The target was bacterial phosphopantetheine adenylyltransferase.

Target sequence: MKAIYPGSFDPVTNGHIDIVKRASEFFDEIIVAVMINSKKQYLFSLKERRKLIEDSFENNKKVKVDTFEGLLVDYMREHNYRAIIKGLRTVTDFGYEAQMALTNKNLYKESETFFIHSQEKYSFLSSSIVKEVYLNDGKLSNYIPDHVEKALLEKIQTTKND

Starting minibinder sequence: SSELENDKEQMRDLEIAYEEAKLGELSKEGKEVFTKYAKAYKNRSKKAIKKLKKELKEKGGNPEIAKLLKEKIKARKKLIKMSKKVLKVLAQ

In silico complex, binder last:
């Protein structure tokens, strides 16, 4: 069975990578599905986000990267995907994710959402937190891959010069 | 509009940080990350207020522009208050 791991991945973090590695033990293939939302401002372009993810999984043949726009359930129905993987970081986070899972089930009844609880060291981590820390001259080196940190530092230097 | 969507996401992350900090069950790593996040967000909001106050001084002669800018400043002050709440709880 193939499973979909949707998100913006702006950028991908060690929390995301951990979820994918653990999910791959239960599914034949994991599709990391990068969401396109024209109303959202991204730090990294779609091409950059795909590349950062691909470089994080270059030695894992179970992992594929794809993109989608619009509703997740429409993308899944179009490809006959049925399994959604979501990470749970905290108890507070579950409330937000459970409502989305119910909505997706109602829109695509053949689908199921599978939650994987984040490891404790990543239970508070998000791309938004990573971006905010780096934009204010902080670092979270232990929480992102080295190639992602390099890309962050380069992107932020370009943004400051603009 | 894209700035508004990003602000909503960051407010949610800050609210999650506050609630998790209040529970008192954060690991050492969790406290480190949330502390860095709350400090960074507070600093960025302070910079945004300075920019908005300069703009208010330059354009505030128009009552509608002045009202809009004052509302934005008030919203940023609320975000700074939340960031300070997070930092205070994490320091316990």
């Amino acid at each position: 069975m193939k499973a979909i791991y949707p998100g913006s991945f702006d950028p991908v973090t060690n929390g995301h990578i951990d979820i994918v590695k653990r999910a791959s033990e239960f599914f034949d293939e994991i599709i990391v599905a990068v969401m396109i939302n024209s109303k959202k401002q991204y730090l990294f372009s779609l091409k950059e986000r795909r590349k950062l993810i691909e470089d994080s999984f270059e030695n894992n043949k179970k992992v594929k990267v794809d993109t989608f726009e619009g509703l997740l359930v429409d993308y899944m129905r179009e490809h006959n995907y049925r399994a959604i993987i979501k990470g749970l970081r905290t108890v507070t986070d579950f409330g937000y994710e459970a409502q989305m899972a119910l909505t997706n089930k109602n829109l695509y009844k053949e689908s199921e959402t599978f939650f994987i609880h984040s490891q404790e060291k990543y239970s508070f981590l998000s791309s938004s937190i990573v971006k905010e820390v780096y934009l204010n001259d902080g670092k979270l080196s232990n929480y992102i891959p080295d190639h992602v940190e390099k890309a962050l530092l380069e992107k932020i230097q370009t943004t400051k010069n603009d | 509009s894209s700035e508004l969507e990003n602000d909503k996401e960051q407010m949610r992350d800050l609210e999650i940080a506050y609630e998790e900090a209040k529970l008192g069950e954060l690991s050492k790593e969790g406290k480190e990350v949330f502390t860095k996040y709350a400090k960074a967000y507070k600093n960025r909001s302070k910079k945004a207020i300075k920019k908005l106050k300069k703009e208010l001084k330059e354009k505030g002669g128009n009552p509608e522009i002045a009202k809009l800018l004052k509302e934005k400043i008030k919203a940023r002050k609320k975000l700074i208050k939340m960031s300070k709440k997070v930092l205070k709880v994490l320091a316990q």

All structures, and all judgements of whether a mutation strengthened, weakened or preserved binding, were computed rather than measured.

## Mutant 1: positions 9 and 33

The p.Glu9Ser/p.Val33Phe mutant showed poorer predicted binding than the starting design, which remained the parent. In the parent, Glu9 on helix 1 formed a salt bridge with target Lys40, and Val33 on helix 2 lay against target Tyr143. The mutant could not be placed reliably on the target, so the lost charge and the added bulk were only possible explanations.

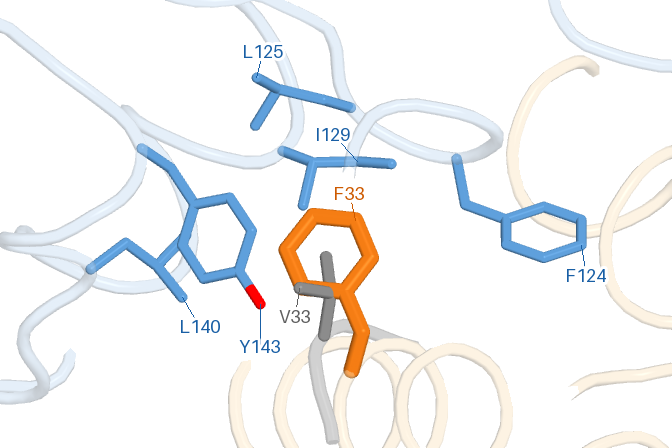
The p.Val33Phe site, with the old side chain in gray, the new one in orange and target residues, including Phe124, Leu140 and Tyr143, in blue. Dashes in these pictures mark polar contacts in a single prediction; the description keeps to bonds found in a majority of the models.

## Mutant 2: positions 20 and 44

Together, p.Glu20Tyr and p.Arg44Leu were predicted to make the binder less potent. They removed the side chains behind two polar links, a hydrogen bond from Glu20 to target Thr92 and a salt bridge from Arg44 to target Glu132. Either loss may have mattered, but the mutant's binding mode was uncertain.

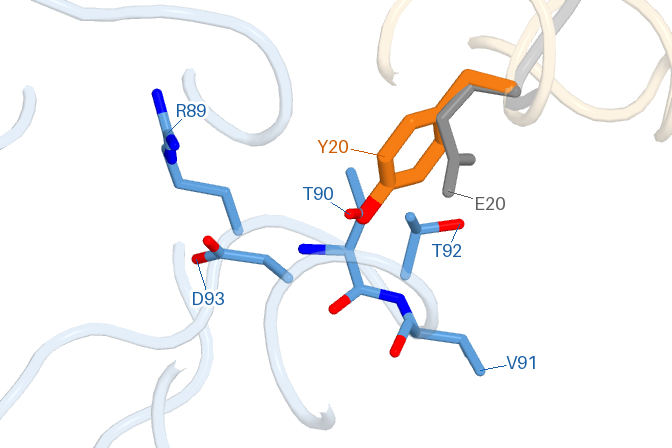
The p.Glu20Tyr site, with the mutant superimposed on the parent's pose, near target Thr90 and Thr92.

## Mutant 3: position 2

Modelled engagement of the target persisted essentially unchanged with p.Ser2Gln. Ser2, in the binder's N-terminal loop, only grazed the target, whereas glutamine hydrogen-bonded to the backbone of target Ser38 and rested against Lys39 and Gln41. These contacts brought no evident advantage, and the parent was retained.

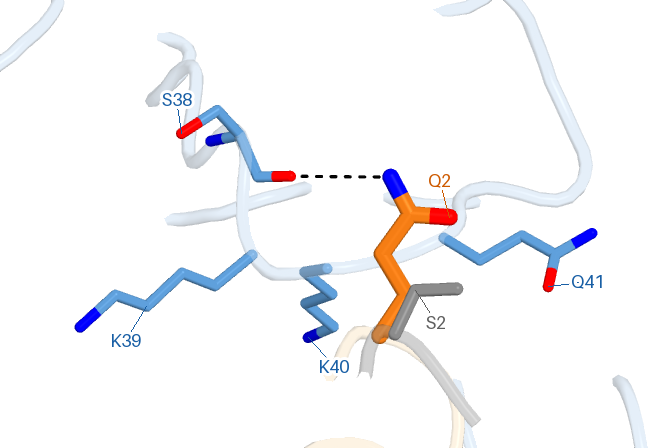
The p.Ser2Gln site with target Ser38, Lys39, Lys40 and Gln41.

## Mutant 4: positions 3, 10 and 19

The p.Glu3Asn/p.Gln10Leu/p.Glu19Asn mutant showed better predicted binding and became the parent. Glu3 had lacked a stable partner, but Asn3 hydrogen-bonded to the backbone of target Lys39 and contacted Gln41. Leu10 packed against target Glu132, which Gln10 had only brushed, while position 19 stayed marginal. Binder Glu5 and Asn6 also gained contacts with target Lys40 and Gln41, suggesting a better-seated N-terminus, although no single mutation could be credited.

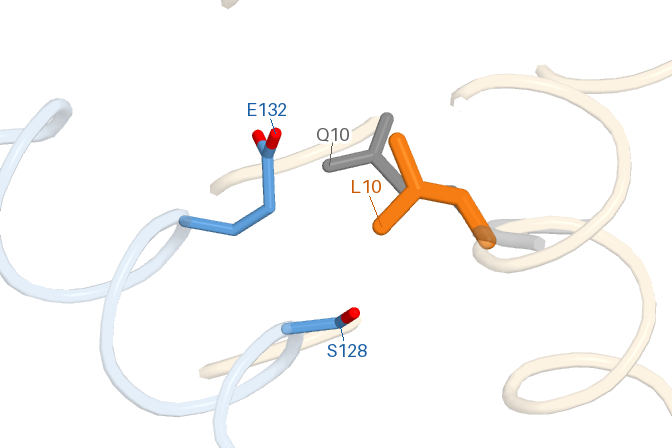
The p.Gln10Leu site with target Ser128 and Glu132.

## Mutant 5: position 15

The p.Glu15Gln mutation was predicted to weaken binding relative to the new parent. Neither side chain at this helix 1 position touched the target consistently, so the contacts did not explain the result.

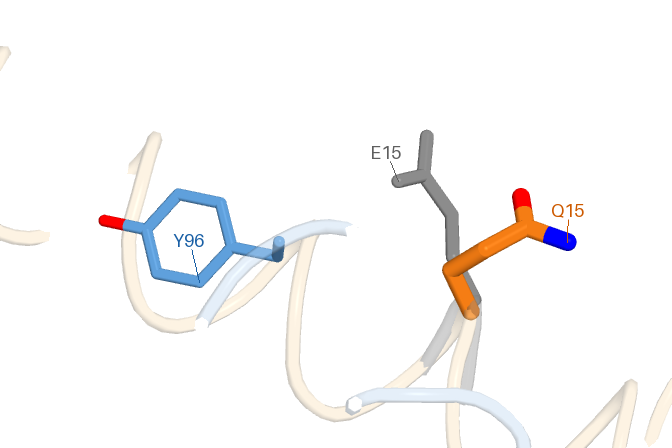
The p.Glu15Gln site with target Tyr96.

## Mutant 6: position 34

Computed engagement intensified with p.Phe34Tyr, which was carried forward. On helix 2, Phe34 had contacted target Phe124 and Ile129, whereas tyrosine kept only Phe124. Elsewhere, binder Ser1 gained a hydrogen bond to target Gln41, binder Ile16 met target Asp93, and Asn19 replaced Glu20 as the hydrogen-bond partner of target Thr92. As the new hydroxyl had no evident partner on the target, the benefit may have been indirect.

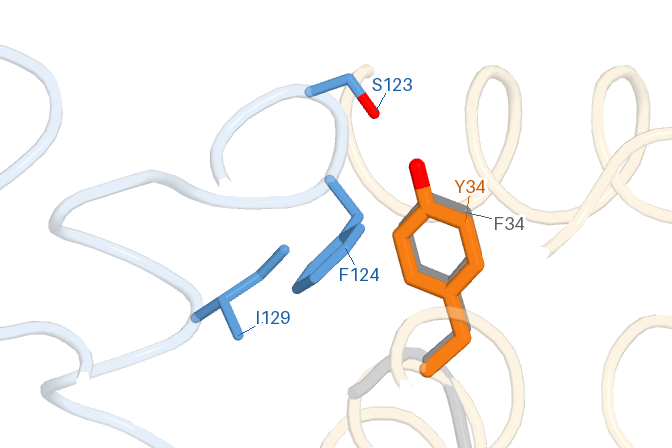
The p.Phe34Tyr site with target Ser123, Phe124 and Ile129.

## Mutant 7: positions 5, 10 and 15

The p.Glu5Phe/p.Leu10Phe/p.Glu15Trp mutant showed poorer predicted binding. Position 5 left target Lys39 and Lys40 for Lys131 and Leu135, Phe10 kept the partners of leucine, and Trp15 lacked the hydrogen bond that Glu15 made to target Tyr96 in this parent. Binder Ser1, Asn3 and Asn6 also lost their hydrogen bonds, suggesting that the aromatic substitutions collectively drew the N-terminus away from the target's polar loop.

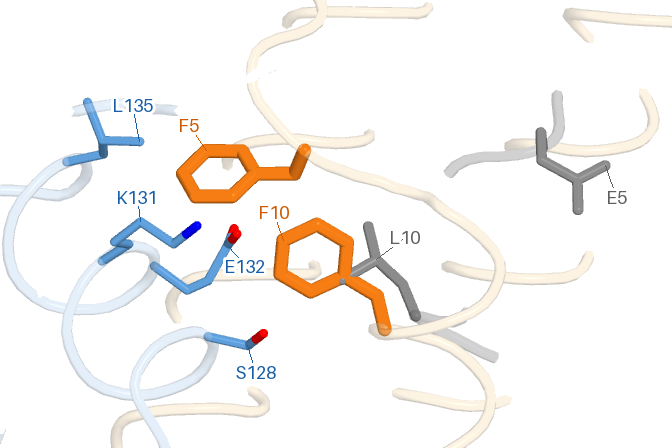
The p.Glu5Phe and p.Leu10Phe sites, with the parent superimposed on the mutant's pose, near target Ser128, Lys131, Glu132 and Leu135.

## Mutant 8: positions 43 and 44

Combining p.Asn43Phe with p.Arg44Glu was expected to render the binder less potent. Position 43 remained at the fringe of the interface. Glu44 hydrogen-bonded to target Asn136 but gave up the arginine's salt bridge with target Glu132 and its packing against Leu135. Placing an acid near another acid was a plausible cause, although it was not tested alone.

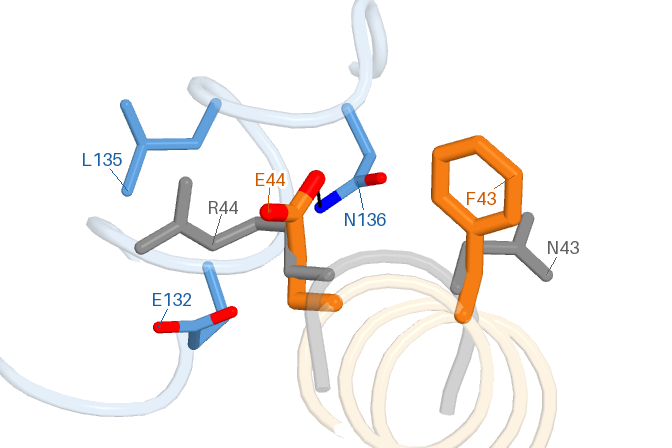
The p.Arg44Glu and p.Asn43Phe sites with target Glu132, Leu135 and Asn136.

## Mutant 9: position 27

Predicted engagement waned with p.Ser27Tyr. Ser27, in the loop between the binder's first two helices, scarcely reached target Phe124, whereas tyrosine packed against target Glu120 and hydrogen-bonded to it. Binder Glu20 gained hydrogen bonds to target Thr90 and Thr92 as binder Asn19 lost its bond to the latter. These changes offered no clear reason for the decline.

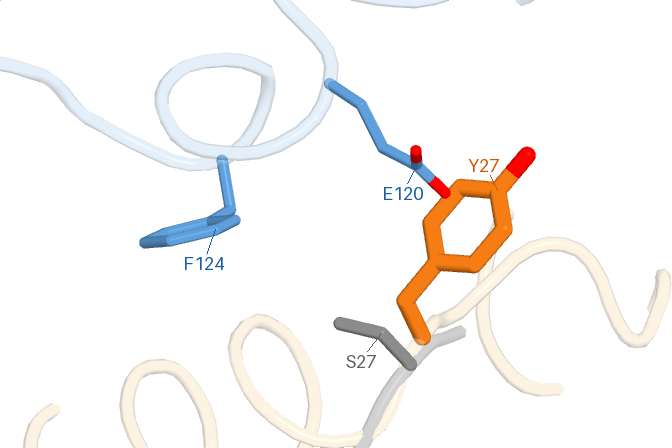
The p.Ser27Tyr site with target Glu120 and Phe124.

## Mutant 10: position 37

The p.Tyr37Val mutant showed much better predicted binding and became the parent. Like tyrosine, valine at this helix 2 position lay against target Ile129 and Glu132. Binder Asp13 exchanged its salt bridge with target Arg89 for a hydrogen bond to Ser128 and contact with Ile129, and binder Glu29 gained a hydrogen bond to target Tyr143. The smaller side chain may have relieved crowding and let both helices settle against the target.

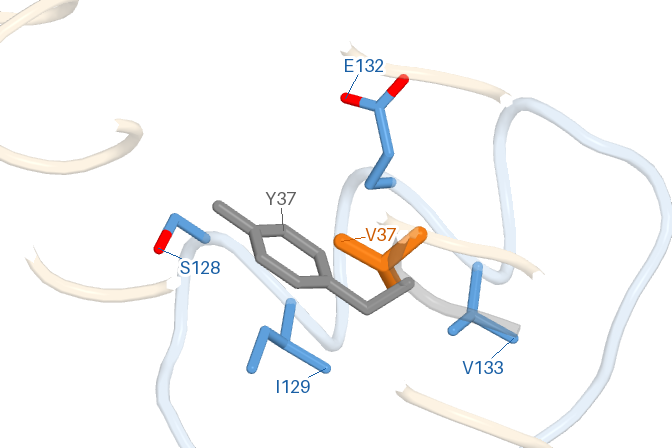
The p.Tyr37Val site with target Ser128, Ile129, Glu132 and Val133.

## Mutant 11: positions 33 and 37

Together, p.Val33Glu and p.Val37Leu were predicted to make the binder far less potent. Glu33 kept the contact with target Phe124 and added a hydrogen bond to Tyr134 and a salt bridge with Lys139. Leu37 retained target Ile129 but lost Glu132, and binder Asp13 lost its bond to target Ser128. Burying a carboxylate among hydrophobic residues may have cost more than the new bonds repaid, but the effect of leucine could not be separated.

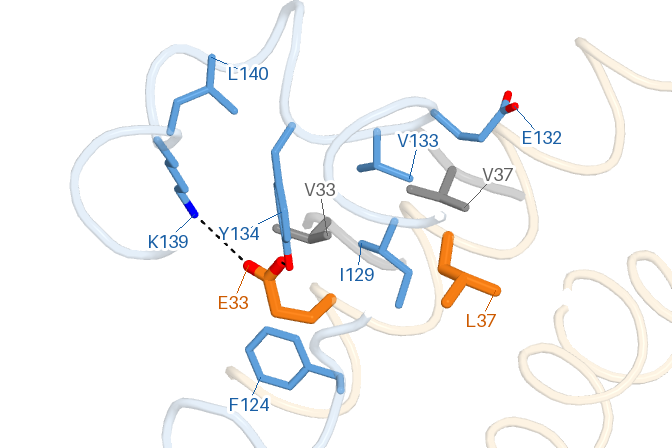
The p.Val33Glu and p.Val37Leu sites with target Phe124, Ile129, Glu132, Tyr134 and Lys139.

## Mutant 12: position 37

Modelled engagement weakened with p.Val37Phe. Phenylalanine contacted target Ile129 and Glu132, as valine had. Binder Val33 and Lys36 gained packing, but binder Glu29 lost its hold on target Tyr143. Given the earlier result with tyrosine, an aromatic ring seemed too bulky here in this background.

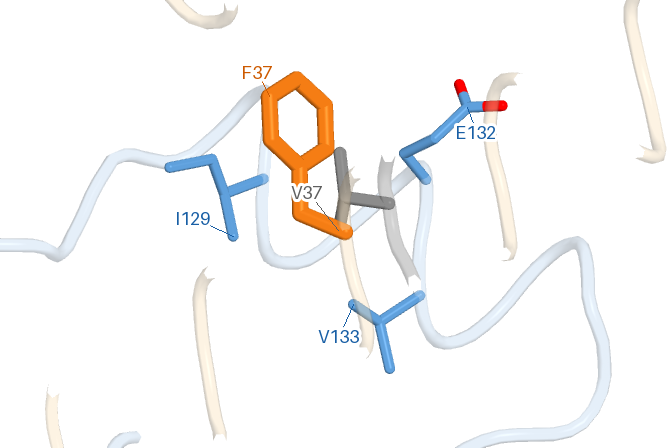
The p.Val37Phe site with target Ile129, Glu132 and Val133.

## Mutant 13: positions 6, 13 and 29

The p.Asn6Phe/p.Asp13Pro/p.Glu29Arg mutant showed far poorer predicted binding. Each replaced residue had made hydrogen bonds: Asn6 to the backbone of target Gln41, Asp13 to target Ser126 and Ser128, and Glu29 to target Tyr143. Proline could also have distorted helix 1, but no dependable model of the complex emerged, and the loss could not be apportioned.

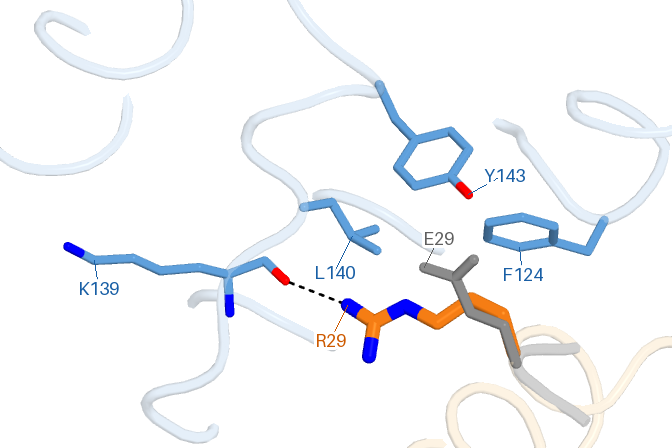
The p.Glu29Arg site with target Phe124, Lys139, Leu140 and Tyr143.

## Mutant 14: position 12

The p.Arg12Lys mutation was expected to leave the binder about as potent as the parent and was not adopted. From helix 1, both side chains formed salt bridges with target Asp93 and Glu97, lay against Tyr96 and approached the like-charged Arg89. Either long, basic residue apparently served.

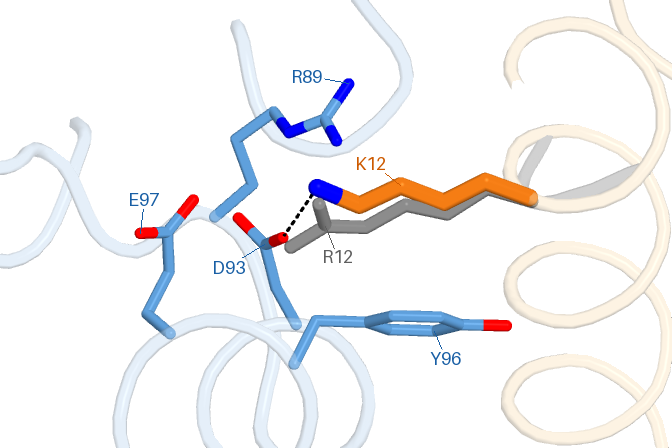
The p.Arg12Lys site with target Arg89, Asp93, Tyr96 and Glu97.

## Mutant 15: positions 20 and 41

Computed engagement fell sharply with p.Glu20Ser/p.Tyr41Lys. The short Ser20 hardly reached target Thr90, against which Glu20 had rested. Lys41 replaced the tyrosine's packing against target Glu132 with a salt bridge, while binder Ala40 lost contact with that residue. The new charge pair evidently did not compensate for the other changes, though neither mutation was isolated.

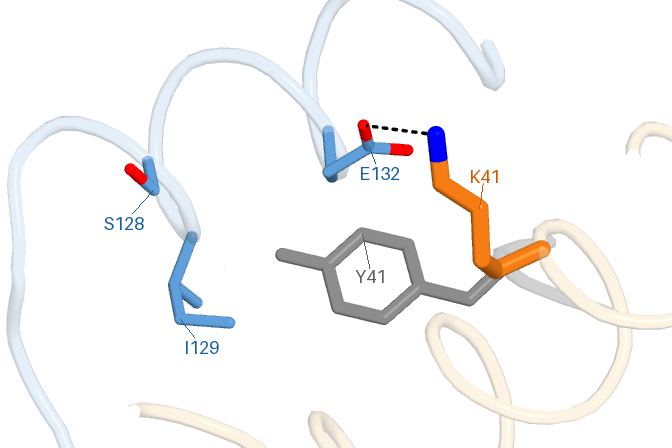
The p.Tyr41Lys site with target Ser128, Ile129 and Glu132.

## Mutant 16: positions 37 and 41

The p.Val37Phe/p.Tyr41Thr mutant showed better predicted binding and became the parent. Phe37 kept the contacts with target Ile129 and Glu132, whereas Thr41 largely withdrew from Glu132. Binder Leu10 gained packing against that glutamate, and binder Asp13 regained its salt bridge with target Arg89 while losing its bond to Ser128.

Because p.Val37Phe alone had been unfavorable, p.Tyr41Thr made the difference in this background. Binder positions 37 and 41 lay one helical turn apart, and there may have been comfortable room for only one aromatic ring between them.

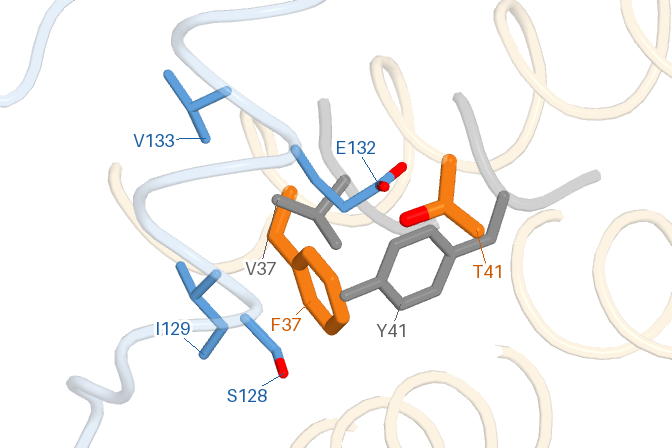
The p.Val37Phe and p.Tyr41Thr sites with target Ser128, Ile129, Glu132 and Val133.

## Mutant 17: position 5

The p.Glu5Asp mutation left predicted potency about the same, and the parent was kept. The shorter acid stayed against target Lys39 but no longer reached Lys40, suggesting that this latter contact contributed little.

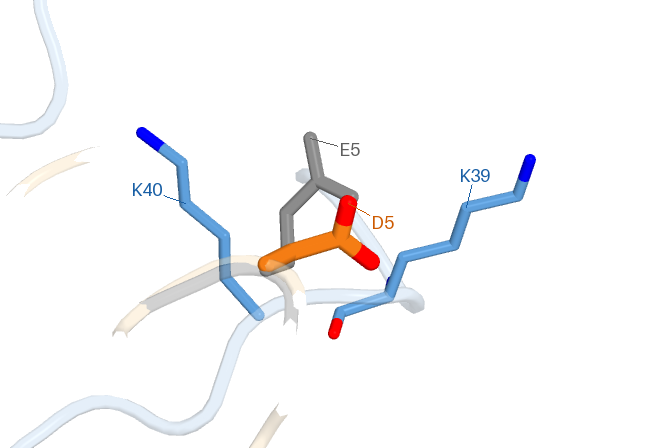
The p.Glu5Asp site with target Lys39 and Lys40.

## Mutant 18: position 33

Predicted engagement waned greatly with p.Val33Trp. Tryptophan contacted target Phe124, Leu140 and Tyr143, as valine had, but binder Lys36 lost its hydrogen bond to the backbone of target Lys139. Although binder Glu29 regained a bond to target Tyr143, the large indole probably overfilled this hydrophobic site.

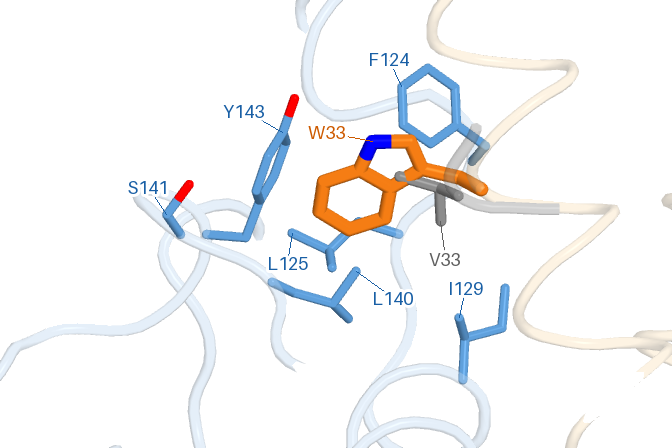
The p.Val33Trp site with target Phe124, Leu140 and Tyr143.

## The resulting design

Mutant 16 was the best design overall, with far better predicted binding than the starting sequence. It carried p.Glu3Asn, p.Gln10Leu, p.Glu19Asn, p.Phe34Tyr, p.Tyr37Phe and p.Tyr41Thr.

Final sequence: SSNLENDKELMRDLEIAYNEAKLGELSKEGKEVYTKFAKATKNRSKKAIKKLKKELKEKGGNPEIAKLLKEKIKARKKLIKMSKKVLKVLAQ

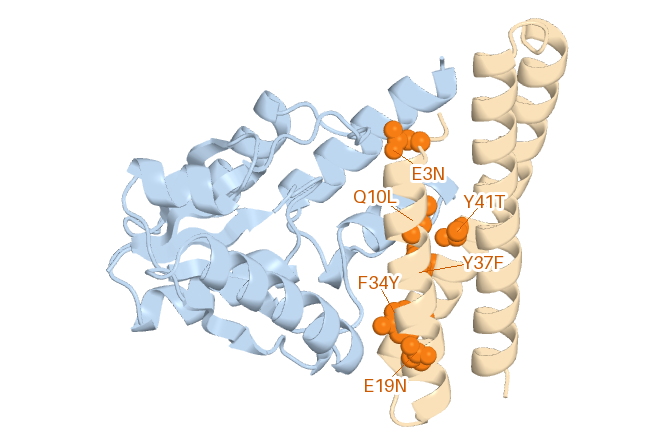
The whole final complex, with the target in pale blue, the binder in pale orange and side chains that differ from the start as orange spheres.

## What the predictions favored

On binder helix 2, the predictions favored a closely fitted hydrophobic face: a compact Val33 against target Phe124, Leu140 and Tyr143, tyrosine over phenylalanine at position 34, and a nonpolar residue at 37 against target Ile129. Positions 37 and 41 were best chosen together, as valine with tyrosine or, better still, phenylalanine with threonine.

Polar contacts surrounded this face. Binder Asn3 and Asn6 hydrogen-bonded to the backbone of the target's Lys39–Gln41 loop, and binder Glu20 rested on target Thr90. Acids at binder positions 9 and 13 paired with target Lys40 and Arg89, binder Arg44 paired with target Glu132, and position 12 accepted arginine or lysine. Support for most of these polar residues came from combined mutations, so their individual weights remained uncertain.

The predictions disfavored tryptophan at binder position 33, tyrosine at 27, glutamine at 15, and aromatic rings at both 37 and 41. With less certainty, they also argued against a charge at 33, proline in helix 1, aromatic residues facing the target's lysine-bearing loop, and replacement of binder Glu20 or Arg44.